Target sequence, thiamine-phosphate synthase ThiN from Methanothermobacter thermautotrophicus: MMIMEIENVRRALEMISSAEDFGILIPEVRSNIVMARSNPCGPEDVVAVPGRITEFQGRAFACRDPEYGASSHMARFIIALNEHLPGRRSALNIKFDESIISICEDMGLVVSSYDRSREPDSVRDTEGGSIPWGVEEALRNSESPPDVIYHRGAWGKEPMIVLTGRDAVEVAELAIKILRKYKSLKGDTR

Starting sequence, a 65-residue minibinder: FSLEGLKVVEYTRDDDNNRQKFTFEDGQSLSLYLEPVTDTEYILFIQVRDKNKEQISSSLIQFKV

A model of the two together, with the target as the first chain:
């Protein structure tokens, strides 16, 4: 049996772990990368990295191989996104920085956002409802399908950027392009 | 850098992210992430960040129980 999504994520992880200084994109809560089957219904249809991706000595580090059912947050994100955009099957969260948003815009990517403070109480009180609401809000806030969705956080919630794409290799390539531009910007600010 | 003699002014626990974070009076922070690798093996990530949230030190400890 062919397990294309697992192999796709494994290849993406190899790219990420081999990229010098990728650790500067890893947020405090760390990253995960996900790849959904077509028409995903639940976390069991989504490949992710158990234990997430963390920064160690400047590089991105994963403790375990990717497997189905290994993430709840990012799985809810990509399932909700895929429901509206069936070709979008992968996502990766990275740290929030205004300069990263600017880089995404300068690259011609469609960027949208949602505001956690506008989340209705009925959604907040429903288990697992916050992520689907945020995805729908970001889609509503954009005239074109966004490539990148972010939020600035709330009390107890770290701000976050989520890169999306057709598969995990594409998302990893995007992240590495962003990394190179981000490093160049940091070096030039001396 | 040094954390010696600094008082912890905030402790937060984020179970969703397996993180315990200690913030010190000078704005530095220490984060601990305990990650299961198998039923009996764990990796502990230890990260120190400055007041600007830039990582200035890290350690990794792998152990079995």
């Amino acid at each position: 049996m062919m397990i294309m999504e697992i192999e796709n994520v494994r290849r993406a992880l190899e790219m990420i772990s081999s990229a010098e200084d990728f650790g500067i994109l890893i947020p405090e809560v760390r990253s995960n990368i996900v790849m959904a089957r077509s028409n995903p219904c639940g976390p069991e249809d989504v490949v992710a990295v158990p234990g997430r991706i963390t920064e160690f000595q400047g590089r991105a580090f994963a403790c375990r191989d990717p497997e189905y059912g290994a993430s709840s947050h990012m799985a809810r994100f990509i399932i909700a996104l895929n429901e509206h955009l069936p070709g979008r099957r992968s996502a990766l969260n990275i740290k929030f920085d205004e300069s990263i948003i600017s880089i995404c815009e300068d690259m011609g990517l469609v960027v949208s956002s949602y505001d956690r403070s506008r989340e209705p109480d009925s959604v907040r009180d429903t288990e697992g409802g916050s992520i689907p609401w945020g995805v729908e809000e970001a889609l509503r806030n954009s005239e074109s399908p966004p490539d990148v969705i972010y939020h600035r956080g709330a009390w107890g919630k770290e701000p976050m950027i989520v890169l999306t794409g057709r598969d995990a290799v594409e998302v990893a390539e995007l992240a590495i392009k962003i990394l190179r531009k981000y490093k160049s910007l940091k070096g030039d600010t001396r | 850098f040094s954390l010696e003699g600094l008082k912890v002014v905030e402790y937060t626990r984020d179970d969703d992210n397996n993180r315990q974070k200690f913030t010190f009076e000078d704005g530095q922070s220490l984060s601990l992430y305990l990650e299961p690798v198998t039923d009996t093996e764990y990796i502990l990530f230890i990260q120190v960040r400055d007041k600007n949230k830039e990582q200035i030190s890290s350690s990794l400890i792998q152990f079995k129980v």

The site on ThiN combines a polar stretch of loops, carrying Glu28, Arg30 and Arg52, with a largely hydrophobic patch formed by Thr54, Phe56, Phe61 and Cys63. The starting binder meets the loops with Asp16, Asn17, Arg19, Lys21, Tyr33 and Glu35, and covers the patch with Ile43, Phe45 and Leu60 from its fourth and fifth strands. All structures and binding changes described here come from computational prediction, with nothing measured at the bench.

The first mutant is Y33L/E54M. Binder Tyr33, on strand 3, hydrogen bonds to the backbone of target Glu28 and lies against Arg30, while binder Glu54, in a loop, only grazes target Lys95. The pair probably impairs predicted binding, so the starting design remains the incumbent, the best design so far. The mutant cannot be placed reliably on the target, perhaps because leucine supplies neither the hydroxyl nor the flat ring of tyrosine.

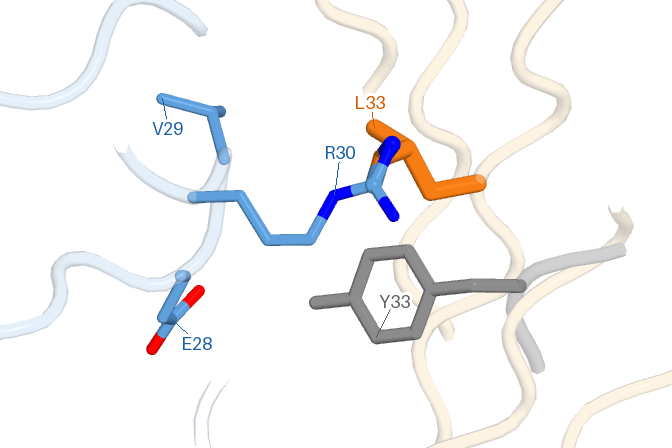
Y33L beside target Glu28, Val29 and Arg30, with the old side chain in gray, the new one in orange and target residues in blue. These views use one predicted model apiece and draw its polar contacts as dashes; the text counts only contacts that most of the models share.

L60M alters a strand 5 leucine that rests on target Phe56 and Phe61. Computed binding goes up sharply, and this mutant becomes the incumbent. Met60 lies against target Phe56, and contacts appear elsewhere: binder Asn17 presses on target Arg52, binder Val37 reaches target Cys63, and binder Ser58 hydrogen bonds to target Glu55. The flexible, unbranched side chain may let the sheet settle more closely, though its own contacts do not explain the gain.

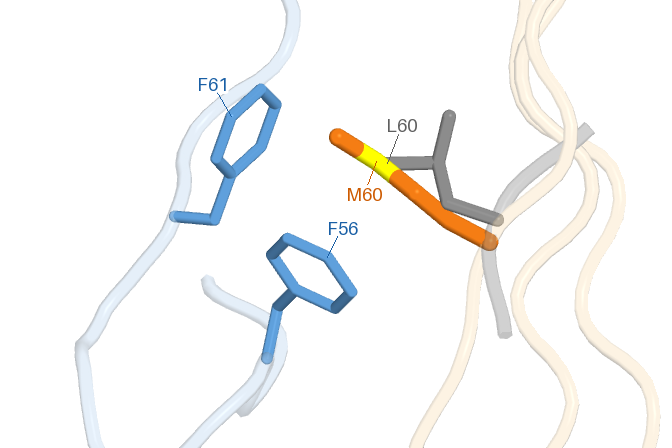
L60M with target Phe56 and Phe61.

Q55I/S59D replaces a loop glutamine that hydrogen bonds to target Glu55 and a strand 5 serine that brushes target Phe56. It ranks slightly better, and both substitutions carry forward. Ile55 leans on target Glu55, Asp59 stays peripheral, and binder Phe45 gains contact with target Phe56. Improved packing could account for the small gain, but neither substitution can be credited alone.

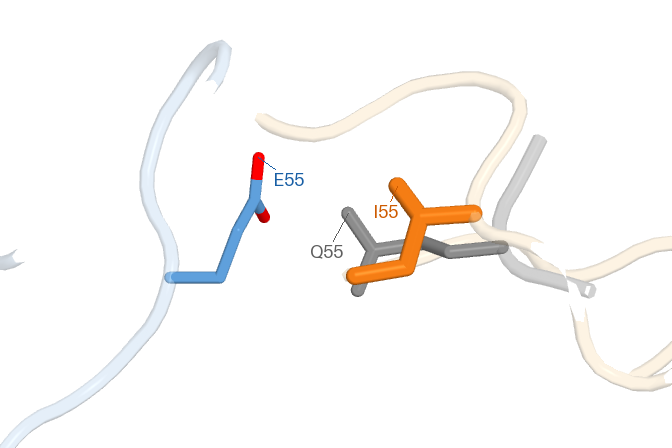
Q55I next to target Glu55.

I55K puts lysine in place of the isoleucine now resting against target Glu55. The mutant underperforms in silico and is dropped. Lys55 keeps that contact and hydrogen bonds to the backbone of target Gly23 and Ile26, but binder Phe45 loses target Phe56, binder Met60 loses target Phe61, and binder Ser58 loses its bond to target Glu55. The new polar contacts seem to come at the expense of the fit over the aromatic patch.

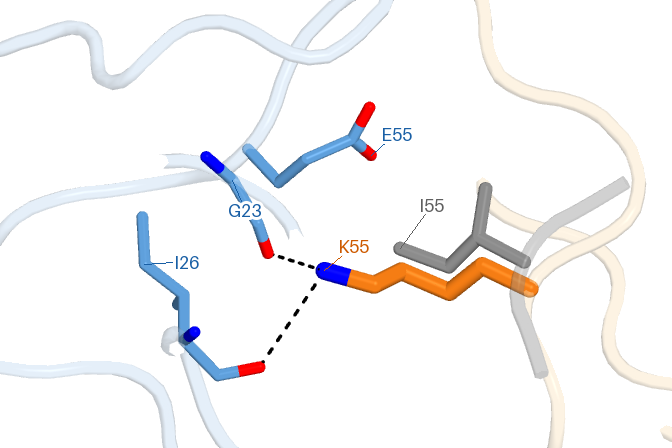
I55K with target Gly23, Ile26 and Glu55.

In R19K/S58H, the outgoing arginine on strand 2 forms a salt bridge with target Glu28, and the serine on strand 5 hydrogen bonds to target Glu55 and the Gln57 backbone. Computed binding falls steeply. Lys19 preserves the salt bridge, whereas His58 gives up the bond to target Glu55 and presses against Phe56 and Gln57; binder Phe45 also parts from target Phe56. Extra bulk at position 58 is the likelier cause, although it is not tested alone.

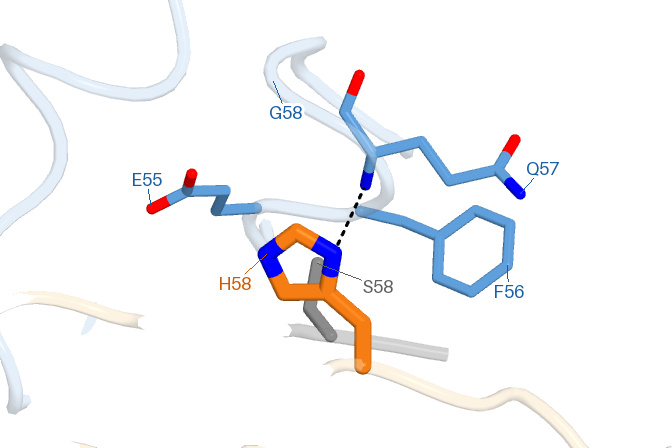
S58H among target Glu55, Phe56, Gln57 and Gly58.

Y33R/F45W changes the tyrosine that contacts target Glu28 and Arg30, along with the strand 4 phenylalanine that spans target Thr54, Phe56, Phe61 and Cys63. It ranks far worse, and no dependable structure of the complex emerges. Arginine would bring a positive charge beside target Arg30, and tryptophan may be too large for the patch; either could be responsible.

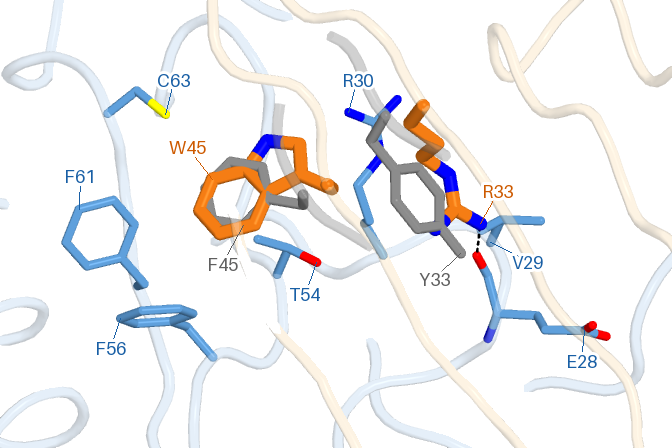
Y33R and F45W with target Glu28, Arg30, Thr54, Phe56, Phe61 and Cys63.

R19F/V37L exchanges the arginine paired with target Glu28 and a loop valine at the fringe of target Cys63 and Arg64. The combination is predicted to impair binding severely. Its placement is too uncertain for contacts to explain the result. Phenylalanine offers the target carboxylate no polar partner, but crowding by the larger leucine is also possible.

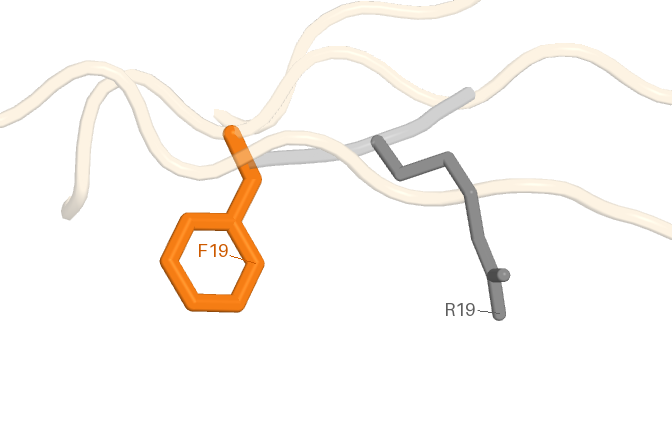
R19F, with the old binder laid onto the new pose and no target residue close enough to draw.

N17D/E35H involves two partners of target Arg30. Binder Asn17, in a loop, makes a backbone hydrogen bond with it, touches target Val29 and bonds to Arg52; binder Glu35, on strand 3, forms a salt bridge with it and lies against target Gly51. This mutant underperforms badly in silico. Asp17 holds no lasting contact, and His35 hydrogen bonds to target Arg30 and Thr54 in place of the salt bridge. Both changes plausibly loosen the hold on the target's loops.

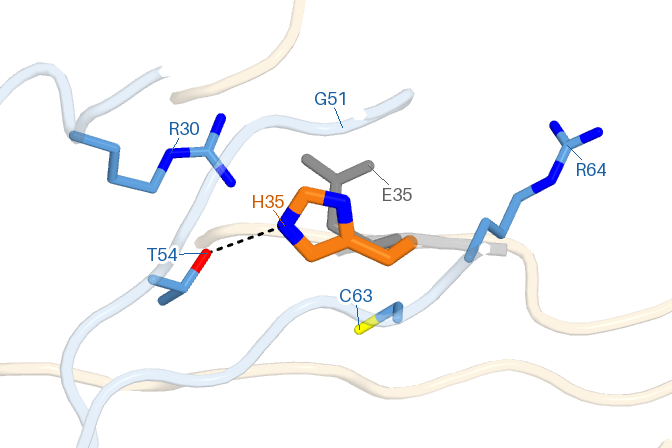
E35H with target Arg30, Gly51, Thr54, Cys63 and Arg64.

N17W/V37E again replaces the asparagine that meets target Val29, Arg30 and Arg52, this time with the valine bordering target Cys63 and Arg64. Computed binding drops a long way, and the binder's position becomes uncertain. An indole may not fit where the small amide sits, though the new charge at binder position 37 could also contribute.

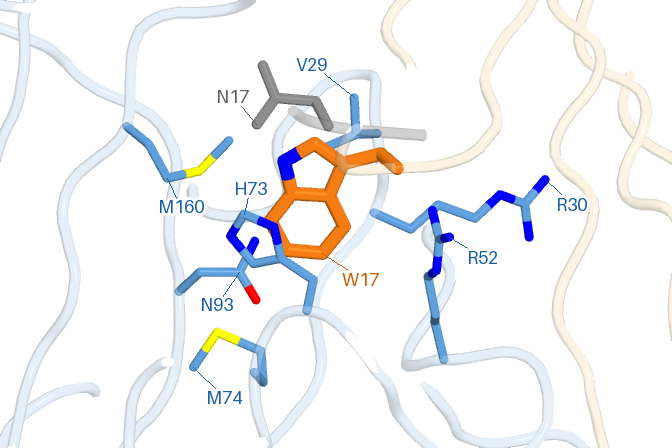
N17W, with the old binder laid onto the new pose, near target residues including Val29, Arg30, Arg52 and His73.

R19Y/M60L swaps out the arginine that bridges to target Glu28 and the methionine lying on target Phe56 and Phe61. Predicted binding is essentially unchanged, and the incumbent stays. Tyr19 hydrogen bonds to target Glu28 and lies along it and Val29, while Leu60 touches target Phe56. Given the earlier gain from L60M, either tyrosine offsets the reversal or methionine matters less in this background.

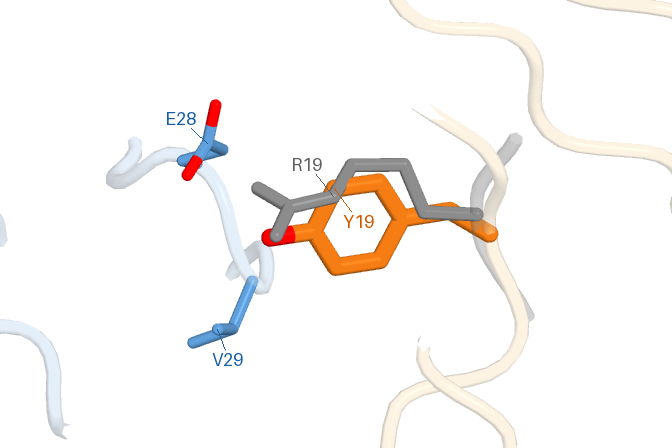
R19Y beside target Glu28 and Val29.

R19M/S57Y changes the same partner of target Glu28, plus a strand 5 serine with no persistent target contact. The mutant outperforms the incumbent in silico and takes its place. Met19 rests against target Glu28 without a salt bridge, and Tyr57 finds no steady partner. The contacts do not explain the gain or assign it to either substitution, but they suggest that binder position 19 needs no charge.

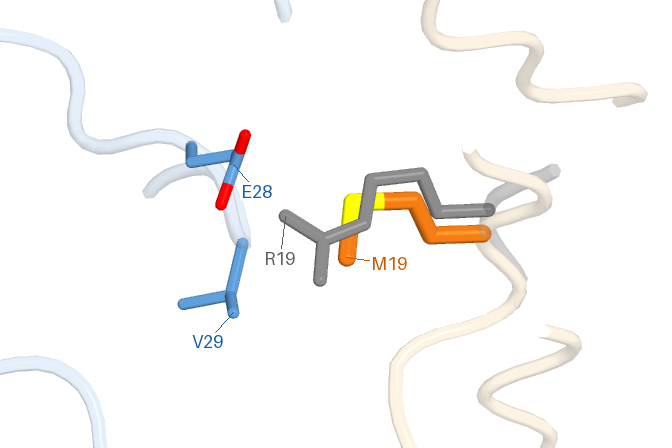
R19M beside target Glu28 and Val29.

E35A/M60V shortens both the glutamate paired with target Arg30 and the methionine covering target Phe56 and Phe61. It ranks far below the incumbent. Ala35 touches target Gly51 and Cys63 but cannot form the salt bridge, and Val60 reaches only target Phe56. Binder Met19 and Arg49 also lose contact with target Glu28. The missing charge pair, the shorter hydrophobic reach or both may be to blame.

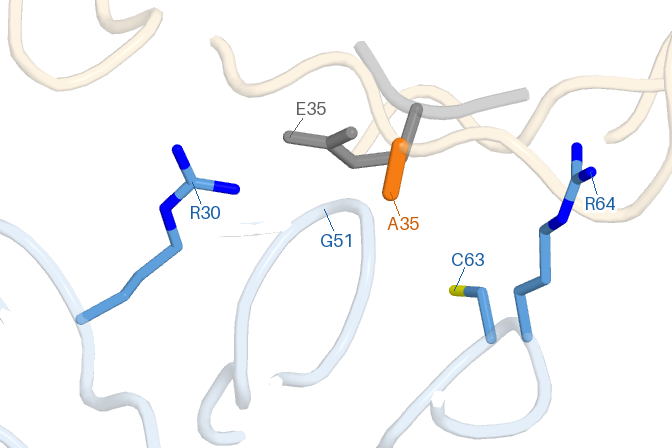
E35A with target Arg30, Gly51, Cys63 and Arg64.

M19K/P36K replaces the methionine against target Glu28 and a strand 3 proline whose backbone hydrogen bonds to target Arg64. Computed binding holds level, and neither substitution is kept. Lys19 restores a salt bridge to target Glu28, while Lys36 only skims target Arg64. That bridge may add little because binder Lys21 already pairs with the same glutamate.

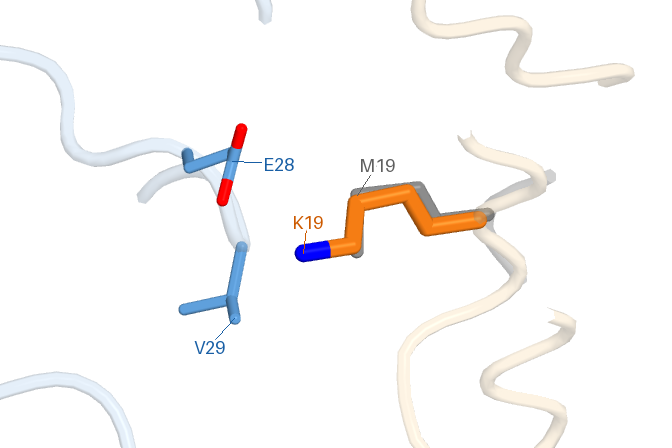
M19K beside target Glu28 and Val29.

D59S restores the original serine where the binder's aspartate makes glancing contact with target Phe56. The mutant ranks about the same, so Asp59 stays. Serine is just as peripheral, which suggests that the small gain from Q55I/S59D owed more to the isoleucine.

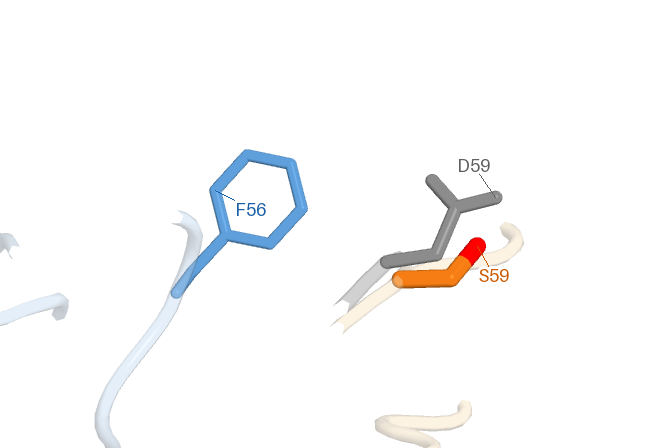
D59S next to target Phe56.

E35H/S58F alters the glutamate that bridges to target Arg30 and the serine bonded to target Glu55 and Gln57. A large loss of binding is predicted. The binder shifts: His35 lies by target Pro50 and Gly51, Phe58 sits on target Thr54, Phe56 and Phe61, and binder Asp16 and Asn17 lose their backbone bonds to the target arginines. The new ring may draw the binder out of register once the salt bridge is gone.

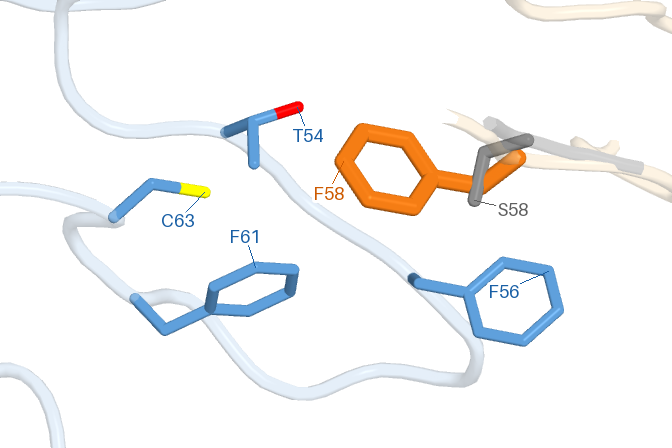
S58F, with the old binder laid onto the new pose, among target Thr54, Phe56, Phe61 and Cys63.

N17D alone turns the amide contacting target Val29, Arg30 and Arg52 into a carboxylate. Computed binding goes down. Asp17 makes no stable contact, and binder Asp16 loses its backbone bond to target Arg52, although both it and binder Asp14 gain salt bridges to that arginine. This part of the site appears to favor a particular hydrogen bond geometry over simple charge attraction.

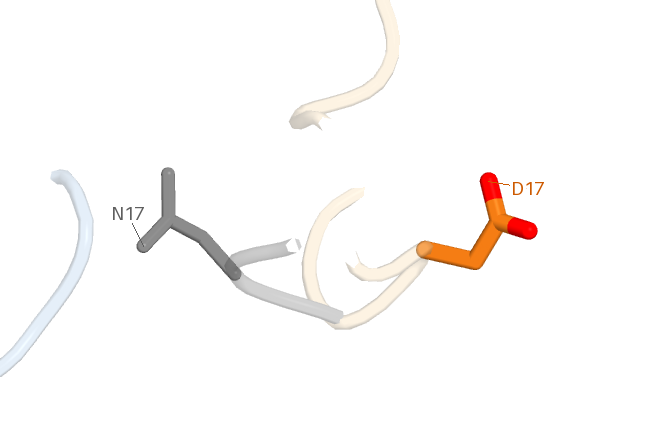
N17D, with the old binder laid onto the new pose and no target residue near enough to draw.

P36K/Q47A replaces the proline whose backbone bonds to target Arg64 and a strand 4 glutamine bonded to the backbone of target Glu55. It performs on a par with the incumbent in silico and is not adopted. Lys36 grazes target Arg64, Ala47 has no steady partner, and binder Ile43 and Phe45 lose target Phe61. The glutamine's hydrogen bond seems dispensable here.

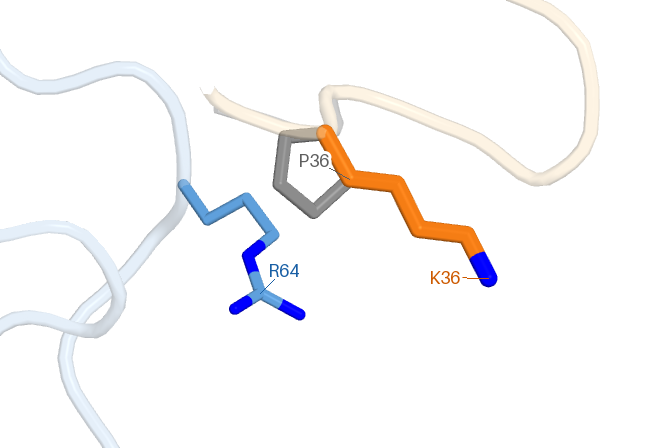
P36K, from P36K/Q47A, beside target Arg64.

P36K/D59S combines changes to that proline, bonded to target Arg64, and the aspartate at the edge of target Phe56. Predicted binding scarcely moves, leaving the incumbent in place. Lys36 retains the backbone bond this time, and Ser59 remains marginal. A main-chain interaction need not depend on the side chain, which may explain the tolerance at binder position 36.

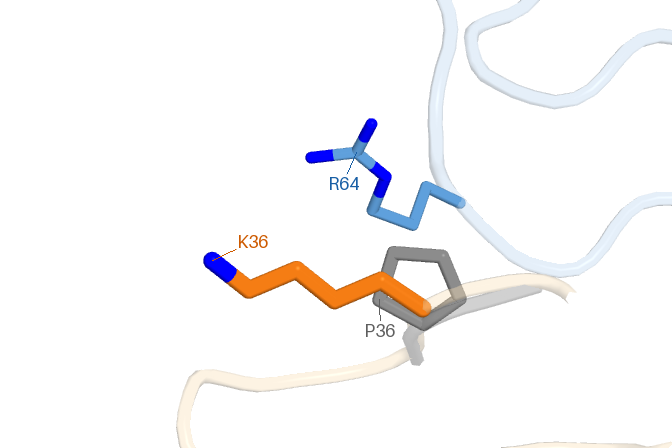
P36K, from P36K/D59S, beside target Arg64.

The best design overall carries R19M/Q55I/S57Y/S59D/L60M and ranks far better than the start, with a confidently predicted interface. Its sequence is: FSLEGLKVVEYTRDDDNNMQKFTFEDGQSLSLYLEPVTDTEYILFIQVRDKNKEIIYSDMIQFKV

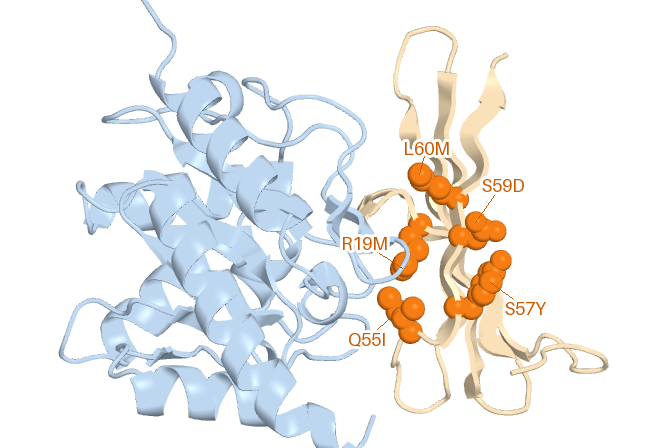
The final complex, with the target pale blue, the binder pale orange and side chains that differ from the start as orange spheres.

The predictions favor a binder that engages ThiN's polar loops and hydrophobic patch together. Facing target Glu28, Arg30 and Arg52, they favor a neutral amide at binder position 17, tyrosine at 33 and a carboxylate at 35. Only Asn17 is supported by a single substitution; the evidence for Tyr33 and Glu35 comes from pairs. Over target Phe56, Phe61 and Cys63, the favored arrangement keeps binder Phe45 and the untested Ile43, with a flexible methionine at 60, although leucine matches it when accompanied by Tyr19. Beside target Glu55, it has isoleucine at binder position 55 and a small hydrogen bonding serine at 58.

Binder position 19 accommodates methionine, lysine, arginine or tyrosine in at least some backgrounds, and positions 36, 47 and 59 tolerate the changes tried. The predictions argue against aspartate at 17 and lysine at 55 and, from paired substitutions only, against bulky rings at 17 or 58, tryptophan at 45, and the loss of Tyr33 or Glu35. Added salt bridges and hydrogen bonds bring no predicted benefit when they displace the contacts already holding the loops and the patch.